Interviewer: A loop tyrosine marks the site where this nanobody is modelled against its target, a bacterial cytidine deaminase.

The target sequence is: MTSNELLYEARTLVSRSYSPYSHFRVAAILEDADGNIYGGVNVENSSYGMTMCAERSAVFAAVAAGARTFSRMVIYSPDGPPVPCGACRQVLWEFCDSDFVITVASDGVPARDFRLGDLLPEAFQL

The starting binder is: EVQLVESGGGLVQAGGSLRLSCVASGIKIENNQLAWYRQPPGNERDWVATIFGKILLYADSVKGRFTVSRDNAKNTLYLQMNSLEPEDTATYYCWDSDVQIWGQGTLVTVSS

The two are predicted to dock like this:
């Protein structure tokens, strides 16, 4: 699918976000090597350690469907640029390499592409 | 209890500088993705800057004037604001995306 088609799917999905605490809505669309897509939204919890990011939700759905090789991810929020958190980057690193492209999109700002290798903290770049 | 508390706001003349602080408690911010947002009077909250590890991102409107940094020993996020303009007038909020928590905000007013 094209970047615009993946972004359209993320925009459609984001209304399903469960974000009653922060009001920061996020959706992610993950594409596998065969062109199949998997979606996820953030699911917040009153205990901060239990909140589940959209990116991880998408990866879990993809793995449960039998996908293990991924080509790209689009992350969208209408509430500001949704740069992946540390846990999400680590989960993506399990299945992806440093050249894996993550597109971060929001309303009113240009979309930005990041390579996964550029998002990892120094302590985790081995 | 997890909290982010901003401080350092105030009134400043155009061309001036301020340094904002965001002190975290109940979590360690060392490896977290942290950001500054601002809400101009009567407007929506706008993204300003993001820090994670060595990655620094800035909105085009503040690039070259604002610097985000952190001190892990003090568990504190900073925003150094230079060459302030009246358009920078807003309530500034600290955001931690790993725990998805906002601070309470600190008001910055830039007079012409």
């Amino acid at each position: 699918m094209t970047s615009n088609e993946l972004l359209y799917e993320a925009r459609t999905l984001v209304s399903r976000s469960y974000s009653p605490y922060s009001h920061f809505r996020v959706a992610a669309i993950l594409e596998d090597a065969d062109g199949n897509i998997y979606g996820g939204v953030n699911v917040e919890n009153s205990s901060y350690g239990m909140t589940m990011c959209a990116e991880r939700s998408a990866v879990f759905a993809a793995v449960a469907a039998g996908a293990r090789t991924f080509s790209r991810m689009v992350i969208y929020s209408p509430d500001g640029p949704p740069v992946p958190c540390g846990a999400c980057r680590q989960v993506l690193w399990e299945f992806c390499d440093s050249d894996f492209v993550i597109t971060v999109a929001s309303d009113g700002v240009p979309a930005r592409d990041f390579r996964l290798g550029d998002l990892l903290p120094e302590a985790f770049q081995l | 209890e997890v909290q982010l508390v901003e401080s350092g706001g105030g009134l400043v003349q155009a061309g001036g500088s301020l340094r904002l602080s965001c002190v975290a408690s109940g979590i360690k911010i060392e490896n977290n993705q942290l950001a500054w947002y601002r809400q101009p009077p009567g407007n929506e909250r706008d993204w300003v800057a993001t820090i994670f590890g060595k990655i620094l991102l800035y909105a085009d409107s503040v690039k070259g004037r604002f610097t985000v940094s952190r001190d892990n020993a003090k568990n504190t996020l900073y925003l150094q604001m230079n060459s302030l303009e009246p358009e920078d007038t807003a309530t500034y909020y600290c955001w931690d995306s790993d725990v998805q928590i906002w601070g309470q905000g600190t008001l910055v007013t830039v007079s012409s």

How do they meet?

Designer: Every structure and binding outcome here is computed, not measured. Numbering runs sequentially along each chain, without an antibody scheme. The binder's Val2, Ile27 and Val99 gather around that tyrosine, target Tyr48, while its Tyr37, Trp95 and Trp102 rest against target Phe24.

Interviewer: In the binder's CDR2 loop, Leu57 grazes target Val83, Arg112 and Phe114. How would you characterise L57I?

Designer: Predicted binding is impaired, with no reliable placement of the binder. Moving the branch nearer the backbone may spoil the fit.

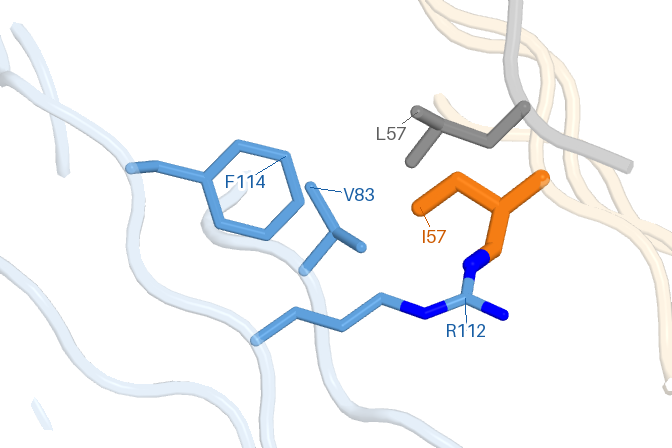
L57I is shown with the old side chain gray, the new one orange, and target Val83, Arg112 and Phe114 blue. Throughout, dashed lines are the polar contacts of just the one model drawn; a bond that most other predictions lack is treated as absent in the text.

Interviewer: Take Q33R, F52N, L57Q and D98G. Besides Leu57's light contacts, CDR1's Gln33 touches target Val83, CDR2's Phe52 meets target Arg89 and Leu119, and CDR3's Asp98 rests on target Cys85 and hydrogen-bonds to the Gly86 backbone. Would this mutant hurt binding?

Designer: Yes, it's predicted to hurt. Its position is uncertain, and no single change can be blamed.

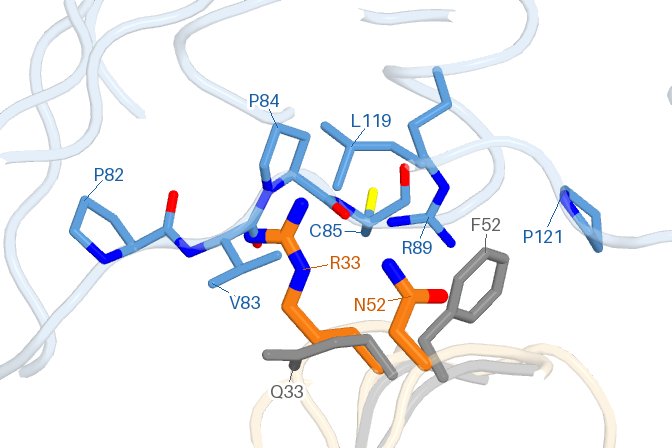
F52N and Q33R are overlaid on the earlier pose, near target Val83, Arg89 and Leu119.

Interviewer: F52M, K54H, D98W and Q100R again replace Phe52 and Asp98, plus CDR2's Lys54, which lacks a steady contact, and CDR3's Gln100, which brushes target Ser22, Asn42, Glu44 and Thr51. Beneficial, detrimental or neutral?

Designer: Detrimental, by prediction, with no dependable pose. Tryptophan may be too bulky to replace Asp98, though that change isn't isolated.

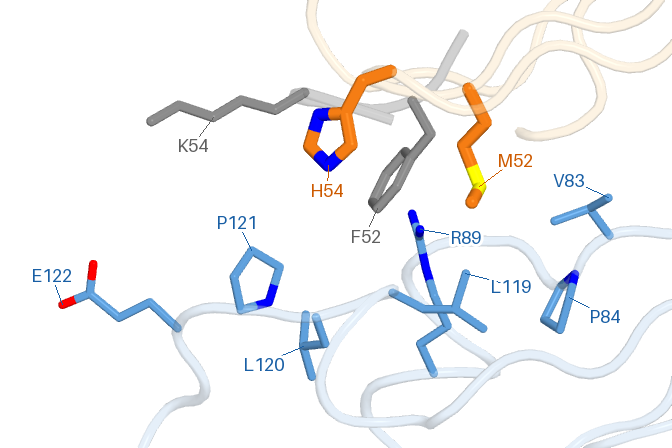
F52M and K54H appear with target Arg89, Leu119 and Glu122.

Interviewer: How does K54Y alone, at that unengaged lysine, affect the favourability of binding?

Designer: It's predicted to go down. No clear arrangement emerges, and the contacts don't explain why.

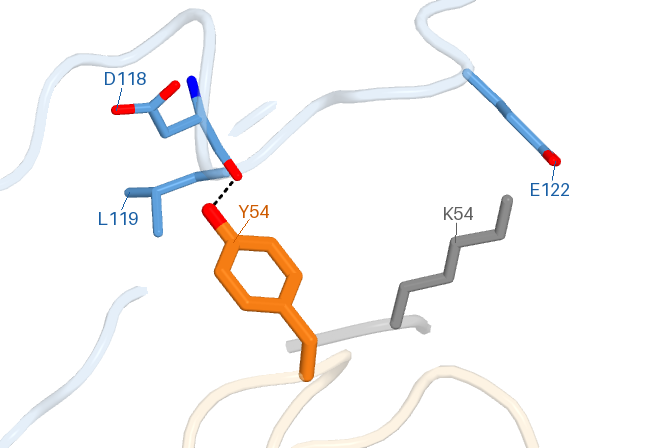
K54Y is drawn with target Asp118, Leu119 and Glu122.

Interviewer: CDR1's Gly26 has no lasting contact, and CDR2's Ile55 skims target Asp118 and Leu119. What is the outcome of G26S with I55L?

Designer: Weaker predicted binding, without a trustworthy pose. Either change might disturb the shape of its loop.

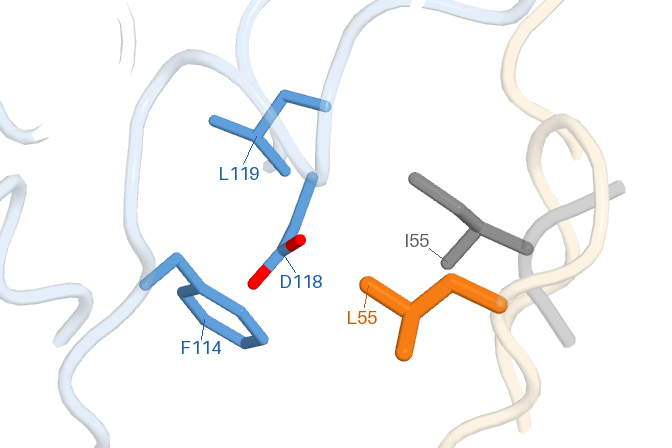
I55L appears beside target Phe114, Asp118 and Leu119.

Interviewer: I27F and I55A alter CDR1's Ile27, against target Tyr48, and the lightly engaged Ile55. Would they hurt?

Designer: Yes, that's the prediction, and the docking is uncertain. Crowding at binder position 27 or lost bulk at 55 could be responsible.

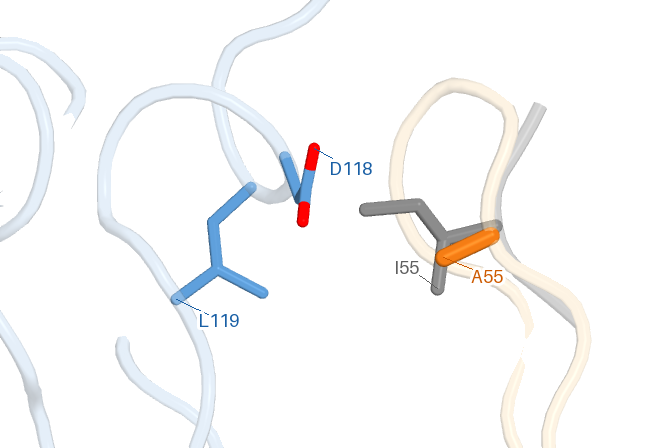
I55A is superimposed on the earlier pose, by target Asp118 and Leu119.

Interviewer: K54N, L57Q, D98S and V99S revisit Lys54, Leu57 and Asp98, and also replace CDR3's Val99, on target Tyr48. Which label fits?

Designer: Detrimental, as modelled, with no settled placement. The polar replacements may give up useful packing.

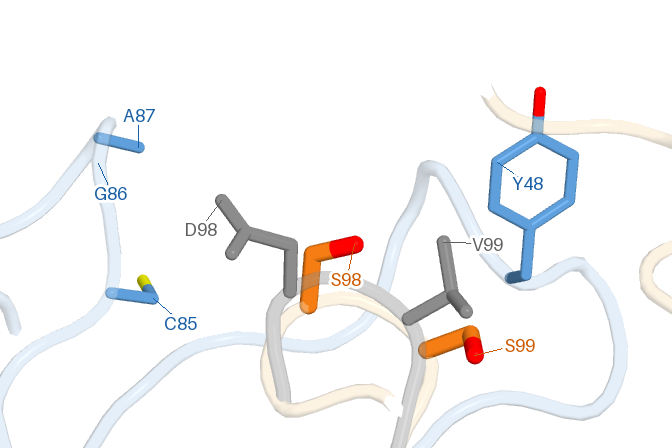
D98S and V99S are laid onto the earlier pose, with target Tyr48, Cys85 and Gly86.

Interviewer: L57A trims the leucine near target Val83, Arg112 and Phe114. Does binding become more or less favourable?

Designer: Less, in the prediction, and the pose is unresolved. Together with L57I, this suggests that both reach and shape matter here.

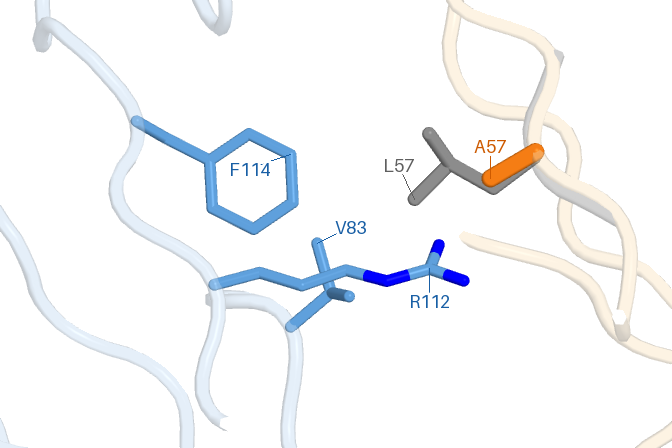
L57A is overlaid on the earlier pose, beside target Val83, Arg112 and Phe114.

Interviewer: How would you describe F52V, which shrinks the residue lying against target Arg89 and Leu119?

Designer: Predicted binding improves, so this mutant replaces the start as the reference, the design we build on and compare against. Val52 meets target Val83, and binder Asn31 gains a backbone hydrogen bond to target Arg89. Removing the ring may let CDR1 approach that arginine.

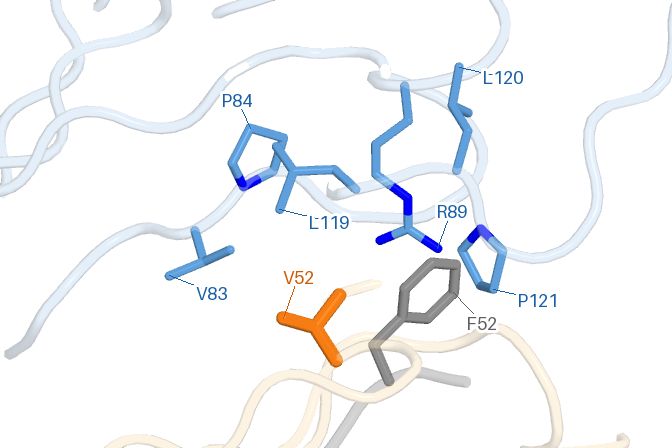
F52V is shown among target Val83, Arg89 and Leu119.

Interviewer: Would V52H with W95M hurt? Val52 touches target Val83, and CDR3's Trp95 covers target Ser22 and Phe24.

Designer: Yes, it's expected to. His52 keeps target Val83 and hydrogen-bonds to Arg89, while Met95 retains only target Phe24. The binder shifts, losing its Asn31 bond, and its Tyr37 trades packing against target Phe24 and Gly80 for a bond to the Asp79 backbone. The new contacts apparently don't repay the losses.

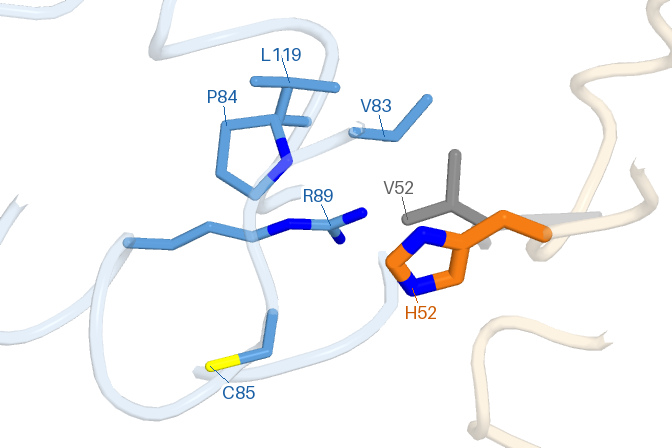
V52H appears with target Val83 and Arg89.

Interviewer: D98K reverses the charge beside target Cys85 and Gly86. Beneficial, detrimental or neutral?

Designer: Strongly detrimental in the prediction, leaving no credible pose. Aspartate can accept a hydrogen bond from a backbone amide, whereas lysine's long, positive side chain cannot, which probably matters here.

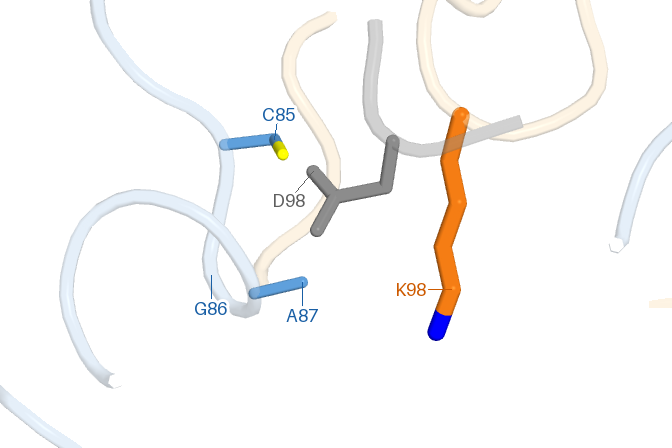
D98K is drawn beside target Cys85, Gly86 and Ala87.

Interviewer: Consider G26S, E30K, N31G and V99P. CDR1's Gly26 and Glu30 lack stable contacts, Asn31 bonds to target Arg89, and Val99 now just grazes target Tyr48. What happens to favourability?

Designer: It's predicted to fall sharply, with the binder's position unclear. Glycine loosens a backbone and proline restricts it, so altered loop shapes are one possibility.

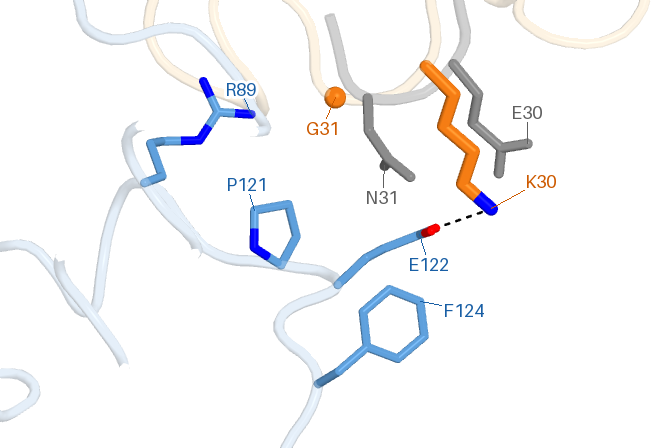
N31G and E30K appear with target Arg89, Pro121 and Glu122.

Interviewer: Characterise G26Y, I55A, D98E and V99L together. Gly26 is free, Ile55 now leans on target Phe114, Asp98 holds target Cys85 and Gly86, and Val99 skims target Tyr48.

Designer: Greatly impaired predicted binding, and no reliable pose. Glutamate may be too long for Asp98's bond, but the other changes could contribute.

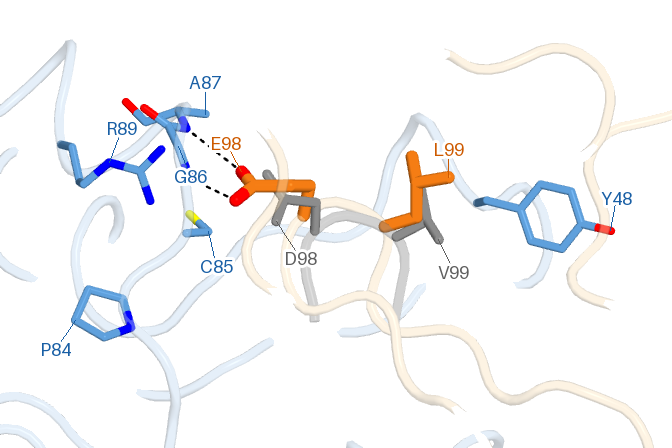
D98E and V99L are shown with target Tyr48, Cys85 and Gly86.

Interviewer: CDR1's Ile29 makes no steady contact, while Leu57 now presses on target Arg112 and Phe114. Would I29L with L57M hurt?

Designer: No, it's predicted to help, and both enter the reference. Met57 keeps those partners and adds target Val83, while Leu29 stays unengaged. Methionine's flexible reach is a plausible reason, though the changes aren't separated.

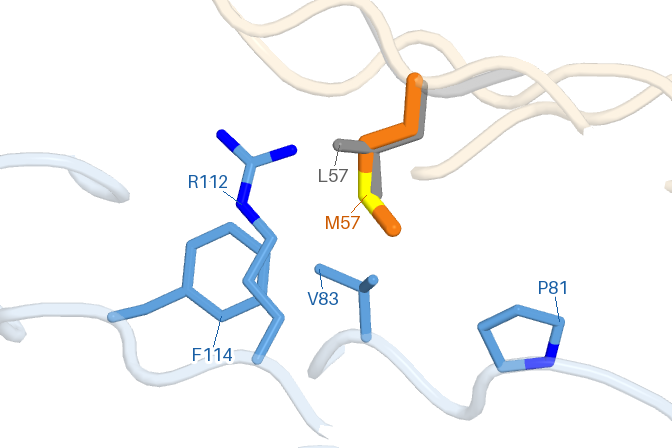
L57M appears among target Val83, Arg112 and Phe114.

Interviewer: Binder Gln100 now hydrogen-bonds to target Asn42 and touches Thr51. Which label suits Q100Y?

Designer: Beneficial, as modelled, and it's carried forward. Tyr100 lies against target Ser22, Phe24, Asn42 and Thr51, while binder Val99 takes over from Ile101 at target Tyr48. The ring's broader packing seems to outweigh the lost bond.

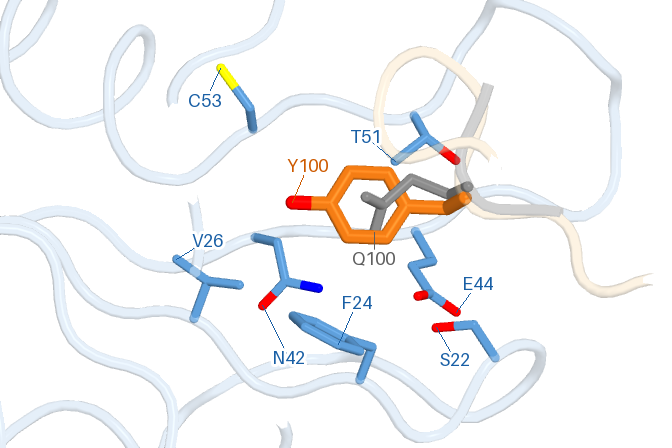
Q100Y is drawn with target Ser22, Phe24, Asn42 and Thr51.

Interviewer: Binder Gln33 sits against target Val83. How does Q33V affect favourability?

Designer: It goes up in the prediction, giving a new reference. Val33 keeps that contact, binder Val52 loses it, and binder Ile101 returns to target Tyr48. A nonpolar side chain probably suits the target's valine better than an amide does.

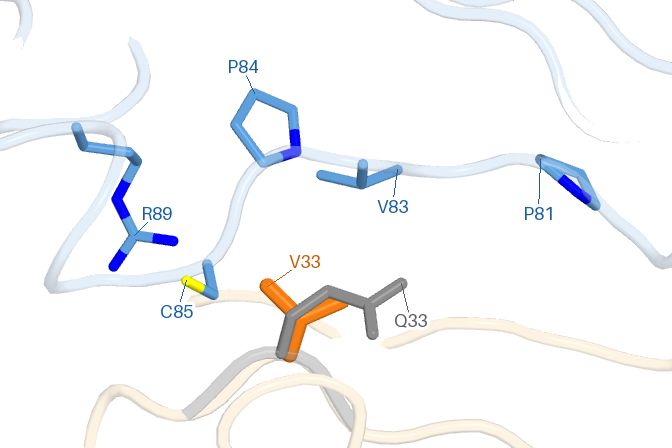
Q33V appears beside target Pro81, Val83 and Cys85.

Interviewer: CDR2's Gly53 has no consistent partner. What is the outcome of G53L?

Designer: Predicted binding is about unchanged, so the reference stays. Leu53 reaches target Leu119, Leu120 and Pro121, and binder Met57 adds target Pro81, but binder Trp102 leaves target Phe24. Gains and losses may cancel.

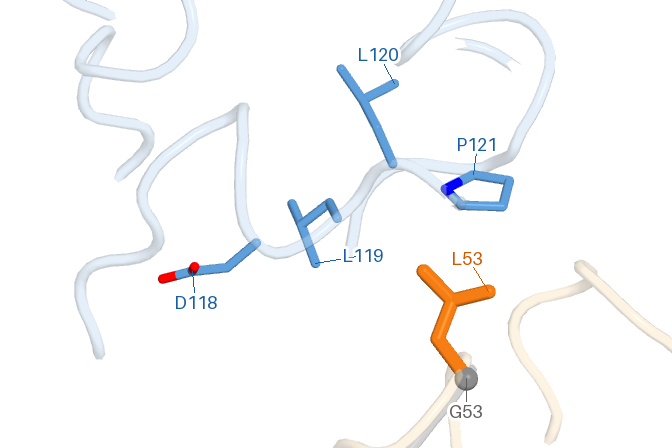
G53L is shown with target Leu119, Leu120 and Pro121.

Interviewer: Would G53L hurt alongside N31D, S97G and V99A? Asn31 bonds to target Arg89, CDR3's Ser97 brushes target Val83 and Cys85, and Val99 rests on target Tyr48.

Designer: No, this mutant is predicted to help, and it becomes the reference. Leu53 covers the same patch, Asp31 keeps the backbone bond, and Gly97 grazes target Cys85. Binder Ala99 and Ile101 no longer pack against target Tyr48. Since G53L alone is neutral, its companions seem to matter, perhaps through Asp31's negative charge near target Arg89.

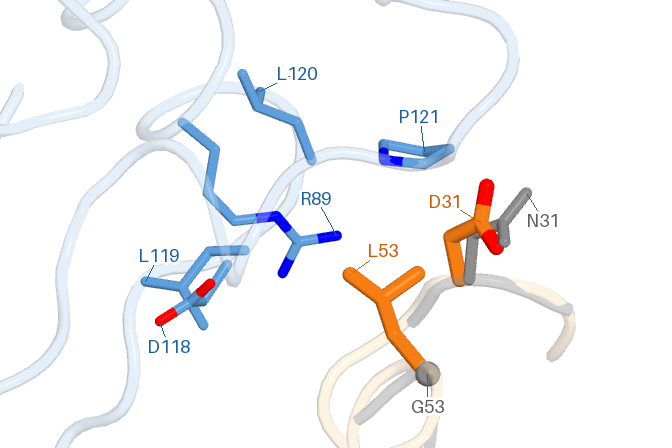
G53L and N31D appear with target Arg89, Leu119, Leu120 and Pro121.

Interviewer: Met57 now touches target Val83 and Arg112, and Tyr100 meets target Phe24, Asn42 and Thr51. How do you label M57L with Y100D?

Designer: Strongly detrimental, by prediction. Leu57 keeps only target Arg112. Asp100 hydrogen-bonds to target Ser22, which binder Trp95 releases, but lies close to target Glu44. Charge repulsion and lost packing are likely causes.

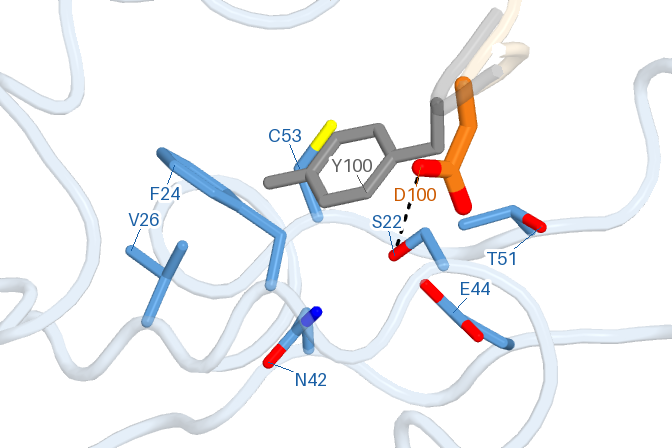
Y100D is drawn with target Ser22, Phe24 and Glu44.

Interviewer: Which design comes out best?

Designer: The one carrying I29L, N31D, Q33V, F52V, G53L, L57M, S97G, V99A and Q100Y. Its predicted binding is far better than the start's, with a confidently modelled interface.

Its sequence is: EVQLVESGGGLVQAGGSLRLSCVASGIKLEDNVLAWYRQPPGNERDWVATIVLKILMYADSVKGRFTVSRDNAKNTLYLQMNSLEPEDTATYYCWDGDAYIWGQGTLVTVSS

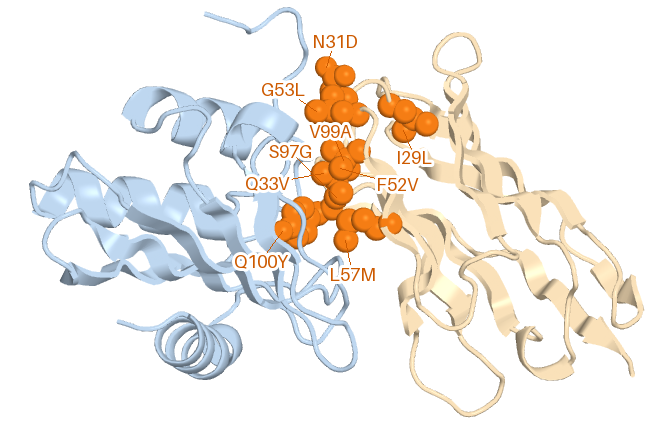
The whole complex shows the target pale blue and the binder pale orange, with side chains that differ from the start as orange spheres.

Interviewer: What does this target want from a binder?

Designer: The predictions favour nonpolar packing around a few backbone hydrogen bonds. In CDR3, that means Asp98 at the target's Gly86 backbone and an aromatic Tyr100 by target Phe24. Elsewhere they favour compact valines at binder positions 33 and 52 and, with less certain individual credit, a flexible Met57 by target Val83, Leu53 on target Leu119 to Pro121, and Asp31 by target Arg89.

The retained binder residues complete the surface: Val2 and Ile27 on target Tyr48, Ile55 on target Phe114, Trp47 on target Pro81, and Tyr37, Trp95 and Trp102 around target Ser22 and Phe24. In the binder, the predictions disfavour lysine at 98, tyrosine at 54, alanine or isoleucine at 57, and probably a bulky ring at 52 or a negative charge at 100, next to target Glu44.